Editing a minibinder against a GCN5-related N-acetyltransferase

The target was a GCN5-related N-acetyltransferase from Comamonadaceae, possibly a single domain of the protein. Its site comprised helical surfaces bearing aromatic and basic side chains, together with a glycine-containing loop.

Target sequence: MQRNTEMQVVKATVGYAAEIVSVLTDATKYKLQRGDFAWGSRGPSEQEVLEQINRDEMYVVLSDCDVVGTFRLQWDDEHYWGKQPPVAAYMHGLAVKESAHGKAVGANVLTWTVQEAARQGRQYLRLDCDEKNFALCRYYERRGFIQVGERALQSGYVAALYQCETGLKNESAAA

Starting binder, 64 residues in three helices: MTDKEKAVKIFDEFEGDLETLMQKGATKEESLERLEKFLKNYKNVNQSLKELLIKMVDEEYENF

In silico complex, binder last:
């Protein structure tokens, strides 16, 4: 059985900061070795990670108490999506430890975030990726995400904007 | 058909094999080897198309 009940998504505390930095730094290097520069040339500083933890944005994925992945979840994203009504959760920075690639970590994150978005009353889970990264865009499309726009930054970077429905129903309590 | 459109079609046909391989714990290298054999069913697979398919397997392993 590839899925197991030992994998958990937990909100990061400051005790995870160094390991989160390590996971993100290694993921940045992994992407660079494959010609993907969307994350730049360096991982985040520990201070940046601590700020994200303090804002309650940072999560880790645990397998047998080991960190195997990390991601951020936010409730707005003005930088890419502009001002929006509170209809979505916004996921960023999904990184899976290389030793855990192909072991359903990302699939578990997507399932968990859809469920969490619905629990928080949000109709959509949203994310963005480099519109030029065809393989990554197809990865999300295969998982039910639909491109709903683009955001061109002044740097020349163009983000493809994706969302999927969380399955939230607004009308179940009419009585 | 563009190379991107061909890549989508071929990958959709390969997806079942890839899912089975990943569930059995196959490494990325083992899955790429299976992809190479799978591509023998197709004519005129140019290097650009092959590179797209390799990147698609790569993204599946990196993010799955």
């Amino acid at each position: 059985m590839q899925r197991n009940t030992e994998m958990q998504v937990v909100k990061a505390t400051v005790g995870y900061a160094a390991e989160i930095v390590s996971v993100l730094t290694d993921a940045t290097k992994y992407k660079l070795q494959r010609g993907d520069f969307a994350w730049g040339s360096r991982g985040p500083s520990e201070q940046e990670v601590l700020e994200q933890i303090n804002r309650d944005e940072m999560y880790v994925v645990l397998s047998d108490c080991d960190v195997v992945g990390t991601f951020r979840l936010q409730w707005d994203d003005e930088h890419y999506w502009g001002k929006q009504p509170p209809v979505a959760a916004y996921m960023h920075g999904l990184a899976v430890k290389e030793s855990a690639h192909g072991k359903a970590v990302g699939a578990n994150v997507l399932t968990w975030t859809v469920q969490e978005a619905a629990r928080q009353g949000r109709q959509y889970l949203r994310l963005d990726c480099d519109e030029k990264n065809f393989a990554l865009c197809r990865y999300y499309e295969r998982r039910g995400f639909i491109q709903v726009g683009e955001r061109a930054l002044q740097s020349g970077y163009v983000a493809a904007l994706y969302q999927c429905e969380t399955g939230l129903k607004n009308e179940s309590a009419a009585a | 058909m563009t190379d991107k459109e061909k890549a989508v079609k071929i990958f959709d046909e390969f997806e079942g094999d890839l899912e089975t391989l990943m569930q059995k714990g196959a490494t990325k290298e083992e899955s790429l080897e299976r992809l190479e054999k799978f591509l023998k069913n197709y004519k005129n697979v140019n290097q650009s198309l092959k590179e797209l398919l390799i990147k698609m397997v790569d993204e599946e392993y990196e993010n799955f």

All structures were modeled rather than measured, so every effect on binding is a prediction. Each candidate was made by editing the reference, the best binder so far, and was compared with it.

The first candidate changed Q to M at position 23, a helix 1 residue with no steady hold on the target. It underperformed in silico. M23 made no lasting contact either, so the contacts did not explain the loss.

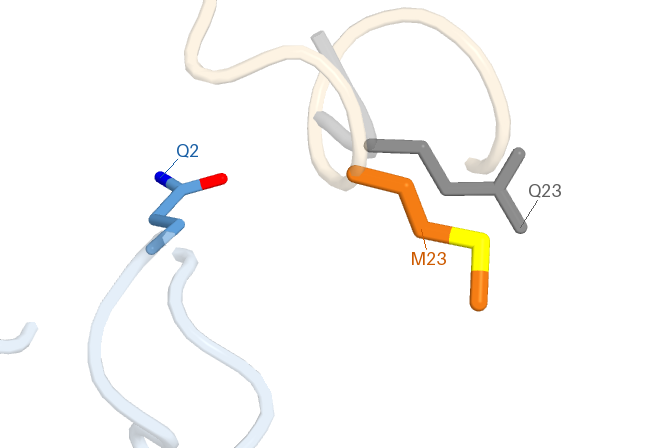
Q to M at binder position 23 near target Q2, with the old side chain gray, the new one orange and target residues blue. Throughout, dashed lines are the polar contacts of just the one model drawn; the description keeps to bonds found in a majority of the models.

Next came G to S at position 25, in a binder loop that made no regular target contact. The edit was predicted to be very harmful, and the binder could no longer be placed with confidence. Glycine allows backbone angles that other residues resist, so the turn between helices may have needed it.

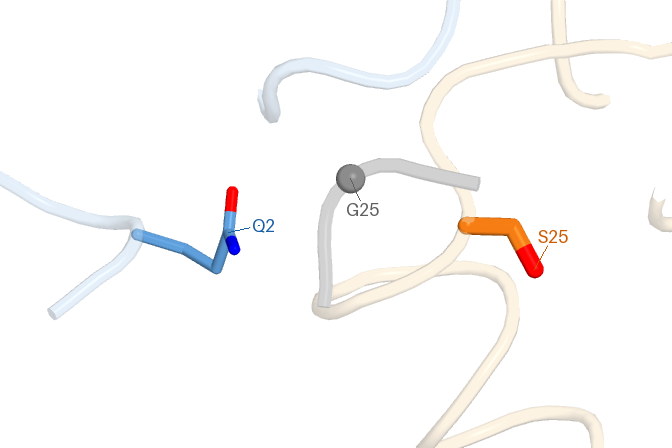
G to S at position 25 near target Q2, with the variant laid onto the earlier pose.

One candidate paired E to R at position 15 with E to D at position 62. Binder E15 only grazed target R142, while E62, in helix 3, lay against target Y30 and H101 and formed a salt bridge with K31. The pair underperformed badly in silico. D62 hydrogen-bonded to Y30 and H101 but lost K31, and R15 rested against R142. A shortened acid and a positive charge beside an arginine were both plausible costs.

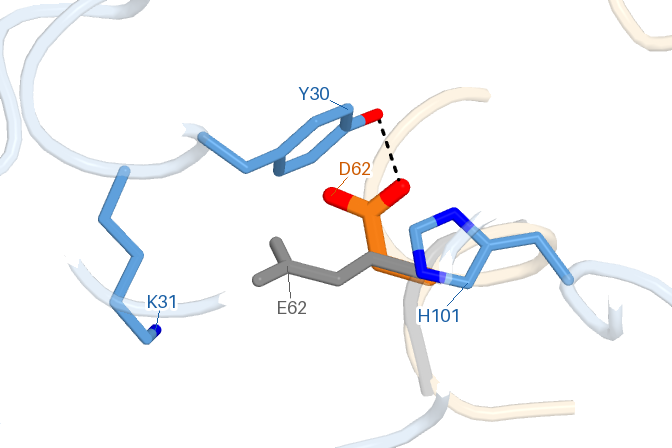
E to D at position 62, with target Y30, K31 and H101.

At the binder's C-terminus, F to Y at position 64 altered a residue that packed against target G102, A104 and A107 and made backbone hydrogen bonds to G102 and A104. This was predicted to be helpful, and the candidate became the reference. Y64 kept the packing, while its backbone bonds shifted to K103 and A104. A similar ring with a polar tip may have suited this edge of the site, though no hydroxyl bond was evident.

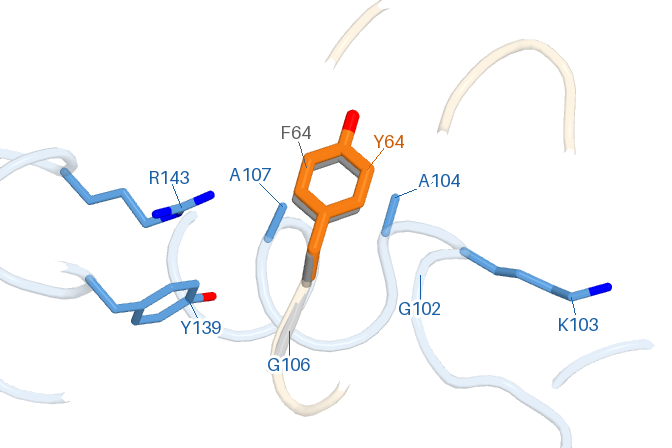
F to Y at position 64, with target G102 to A104, G106, A107, Y139 and R143.

The following candidate combined E to M at position 60 and E to Y at position 62. Binder E60 lay on target Y139 and paired with R142 and R143; E62 touched Y30 and H101 and now paired with both K31 and R34. The combination was predicted to be harmful. M60 kept Y139, and Y62 packed on Y30, K31 and H101 and bonded to the L94 backbone. These contacts apparently did not make up for the lost salt bridges.

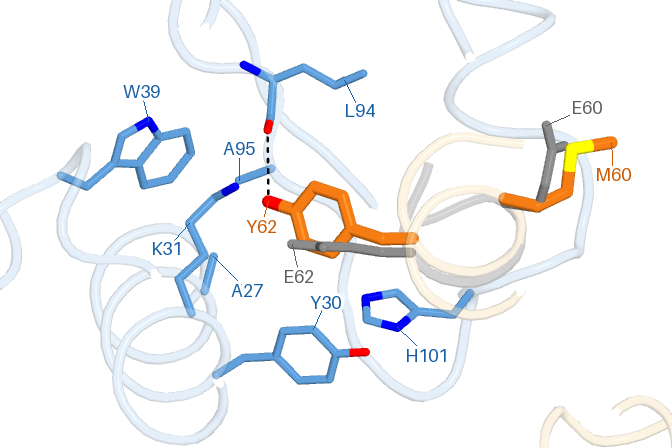
E to Y at position 62 and E to M at position 60, with target residues including Y30, K31, L94 and H101.

V to A at position 8 trimmed a helix 1 side chain that touched target F134 and R138. The edit was predicted to be harmless, with no clear gain, and the reference stayed. A8 reached only R138, suggesting that the contact with F134 contributed little.

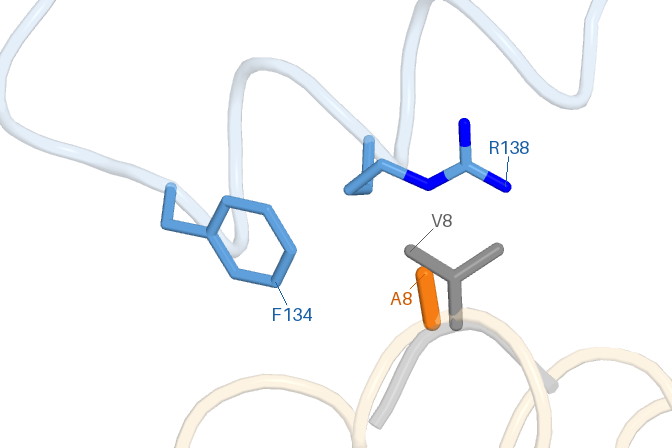
V to A at position 8, with target F134 and R138.

Y to W at position 64 enlarged the terminal ring lying against target G102, A104 and A107. This candidate underperformed in silico. W64 packed on G102, K103 and A104 and made backbone bonds to A104 and V105, but lost A107. The larger indole probably seated differently against the loop.

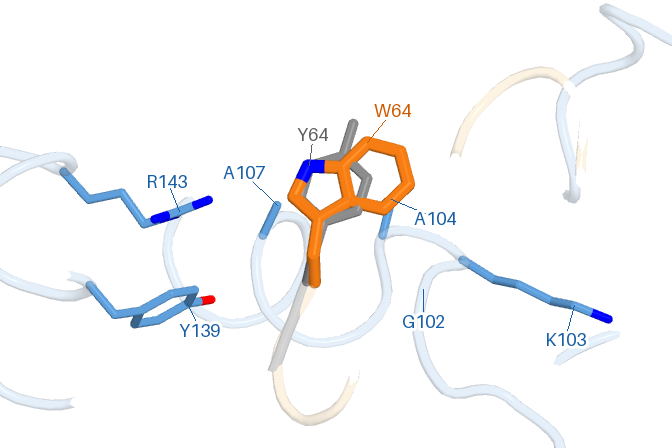
Y to W at position 64, with target G102 to A104, A107, Y139 and R143.

K to R at position 28 came with E to R at position 59. Binder K28, in helix 2, hydrogen-bonded to target Y30. Binder E59 paired with target R34, sat near the like-charged D36 and packed on A135 and L136. The predicted effect was very harmful. R59 gained a salt bridge to D36 and contact with Y139 but approached K31, while R28 lost Y30 and lay near R34. Binder D58 also lost its bridge to R34. Repulsion from this basic patch was a likely cause, though neither edit was isolated.

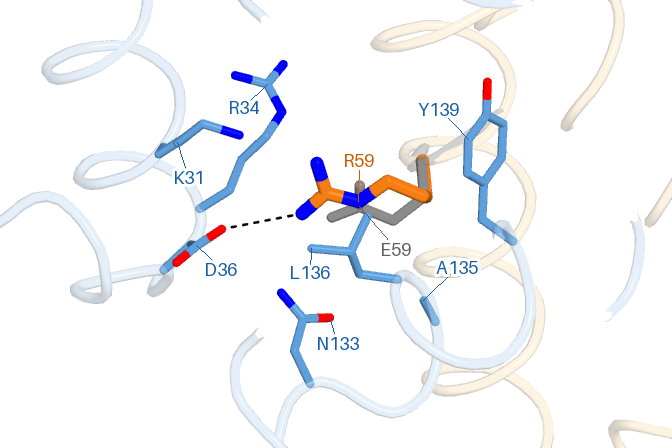
E to R at position 59, with target residues including K31, R34, D36, L136 and Y139.

Another candidate carried E to Q at position 60 and N to I at position 63. Both binder residues rested on target Y139; E60 also bridged to R142 and R143, and the N63 backbone bonded to G106 and Y139. Together they underperformed in silico. Q60 traded its salt bridges for a bond to the A135 backbone. I63 packed on L94, L136 and Y139 but lost the Y139 hydrogen bond, and binder F11 and K28 lost contacts too. Extra hydrophobic packing may have come at the cost of the overall fit.

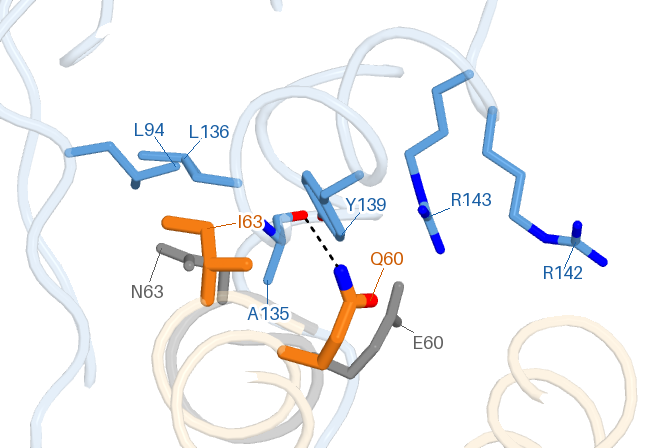
N to I at position 63 and E to Q at position 60, with target L94, A135, L136, Y139, R142 and R143.

V to W at position 8 was tried with Y to R at position 64, replacing the valine on target F134 and R138 and the ring on G102, A104 and A107. The candidate underperformed by a wide margin in silico. W8 added contact with target E141, whereas R64 made only backbone bonds, to G102 and K103. Losing the ring's packing seemed the likelier cost, but the bulk of W8 could not be excluded.

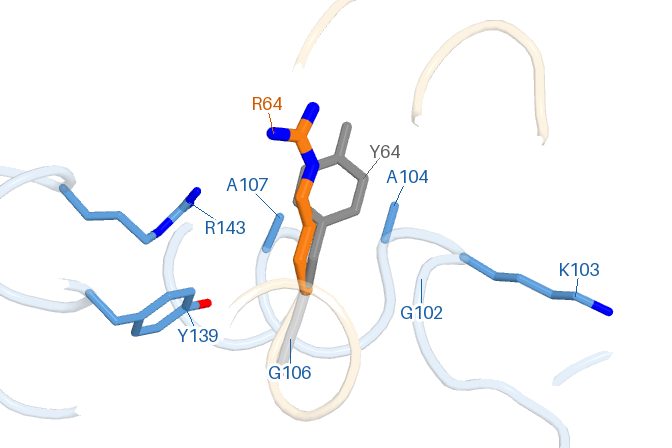
Y to R at position 64, with target G102 to A104, G106, A107, Y139 and R143.

E to D at position 59 shortened the acid that paired with target R34 and packed on A135 and L136. It was predicted to be very harmful. D59 lost both the bridge and the packing, making only a hydrogen bond to the L136 backbone. The shorter chain probably left its charge near a nonpolar surface that it could no longer cover.

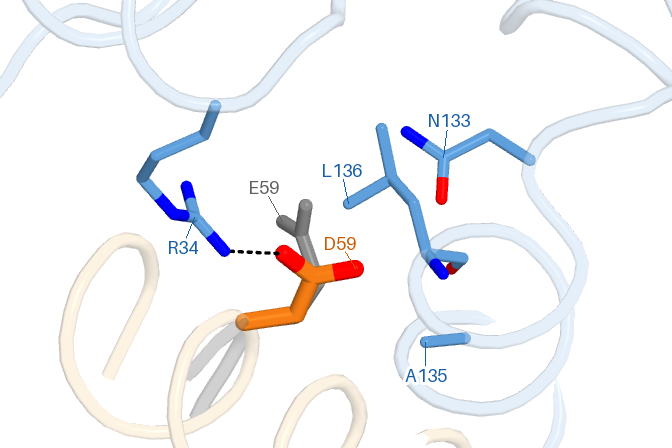
E to D at position 59, with target R34, N133, A135 and L136.

E to D at position 60 and E to S at position 62 shortened the residues reaching target Y139, R142 and R143 on one side and Y30, K31, R34 and H101 on the other. The prediction was harmful. D60 kept only its bridge to R142, and S62 merely brushed Y30, V96 and H101. Reach may have mattered at either position.

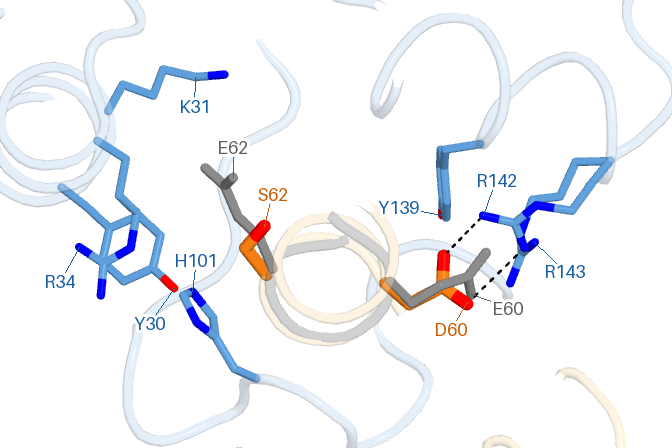
E to S at position 62 and E to D at position 60, with target Y30, K31, R34, H101, Y139, R142 and R143.

E to Q at position 60 was then made alone, neutralizing the residue that lay on target Y139 and paired with R142 and R143. It outperformed in silico and became the reference. Q60 kept Y139 without the salt bridges, and binder E59 gained a hydrogen bond to target N133, although the binder's D58 bridge to R34 and N63 bond to G106 disappeared. The contacts did not readily explain the gain. The result did suggest that I63 had been the burden in the earlier pairing.

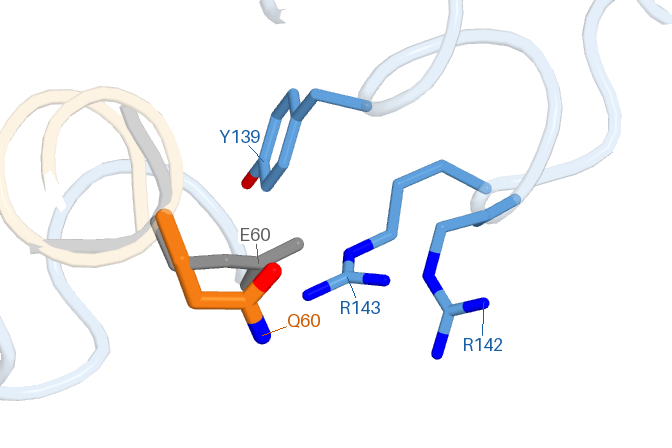
E to Q at position 60, with target Y139, R142 and R143.

V to A at position 8 returned alongside E to I at position 59. Binder V8 touched target F134 and R138; E59 packed on A135 and L136, bonded to N133 and sat near D36. This candidate was predicted to be helpful, and both edits entered the reference. A8 kept R138, I59 covered A135, L136 and Y139, and binder D58 regained R34. Since A8 alone had been neutral, I59 probably supplied the gain, by covering a nonpolar patch and removing an acid near D36.

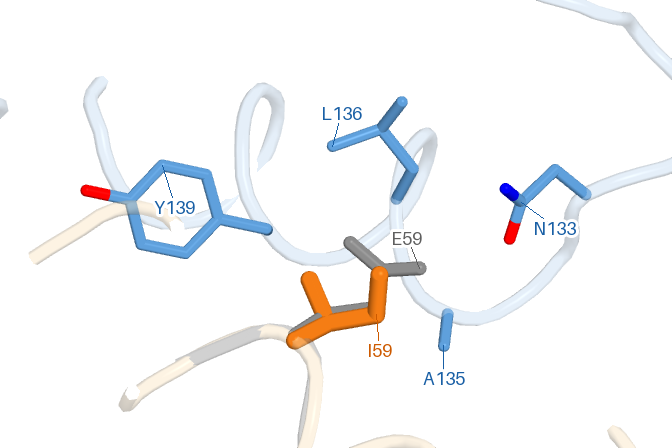
E to I at position 59, with target N133, A135, L136 and Y139.

In helix 1, F to L at position 11 and M to F at position 22 replaced residues resting on target R142 and G102, respectively. The pair underperformed severely in silico. F22 still met G102, but L11 left R142 and scarcely reached F134, and binder K4, A8 and M56 lost packing contacts. Despite new contacts from binder E15 and L52, helix 1 appeared to have shifted unfavorably, and either edit could have been responsible.

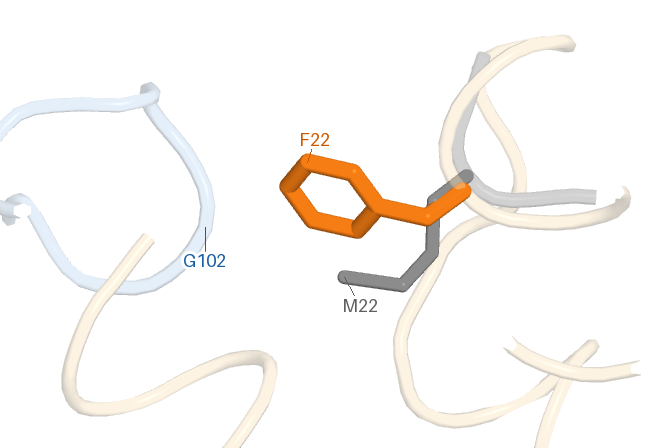
M to F at position 22 beside target G102, with the old binder laid onto the new pose.

Y to S at position 61 accompanied N to H at position 63. Binder Y61 packed on target H101 and G102, with a backbone bond to G102, and N63 packed on and bonded to Y139. The edits were predicted to be harmful. H63 kept Y139, touched L136 and added backbone bonds to G106 and A107, while S61 retained only its backbone bond. The missing ring may have outweighed those additions.

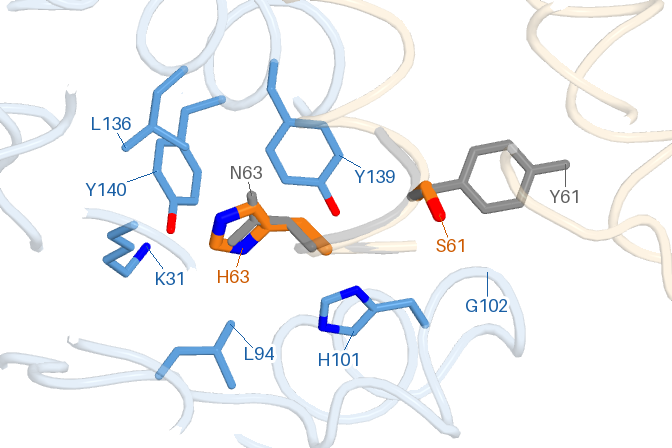
N to H at position 63 and Y to S at position 61, with target residues including H101, G102, L136 and Y139.

M to Q at position 56 was combined with Y to L at position 64. Binder M56 covered target F134, A135 and R138, and Y64 now touched G102, A104, A107 and R143. In silico, the candidate fell far short of the reference. Q56 held only A135, through packing and a bond to its backbone, and L64 made backbone bonds to the loop without packing on it. Lost side-chain coverage at either place could have explained the drop.

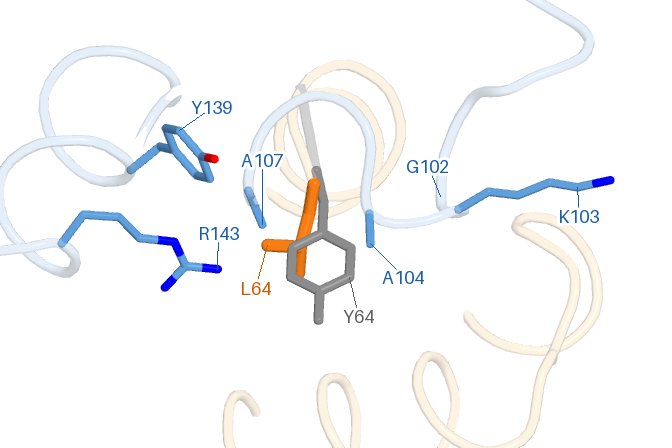
Y to L at position 64, with target G102 to A104, A107, Y139 and R143.

The best design carried V to A at position 8, E to I at position 59, E to Q at position 60 and F to Y at position 64. It far outperformed the start in silico, with a confidently modeled interface.

Final sequence: MTDKEKAAKIFDEFEGDLETLMQKGATKEESLERLEKFLKNYKNVNQSLKELLIKMVDIQYENY

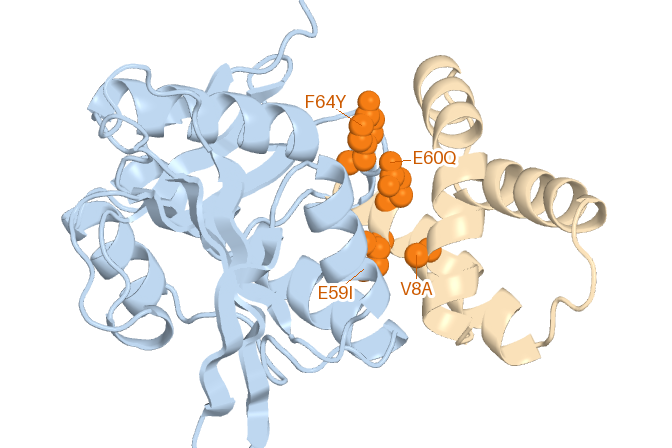
The final complex, with the target pale blue, the binder pale orange and the side chains differing from the start as orange spheres.

The predictions favored a binder whose interface was carried by the end of helix 3 and its terminal residue. Tyrosine did best at binder position 64, packing against target G102, A104 and A107 while its backbone bonded to the target's. Position 59 favored hydrophobic isoleucine on target A135, L136 and Y139, and position 60 favored glutamine beside Y139 and R142. Evidence from paired edits, and so less certain, supported keeping the binder's M56 on target F134, A135 and R138, Y61 on H101 and G102, E62 within reach of K31, N63 on Y139 and F11 on R142. Alanine sufficed at position 8.

The predictions disfavored shortening the side chains at binder positions 59 and 62, adding arginine near the target's basic patches, and enlarging or removing the ring at position 64. They also favored retaining binder G25 and Q23, although neither held the target directly.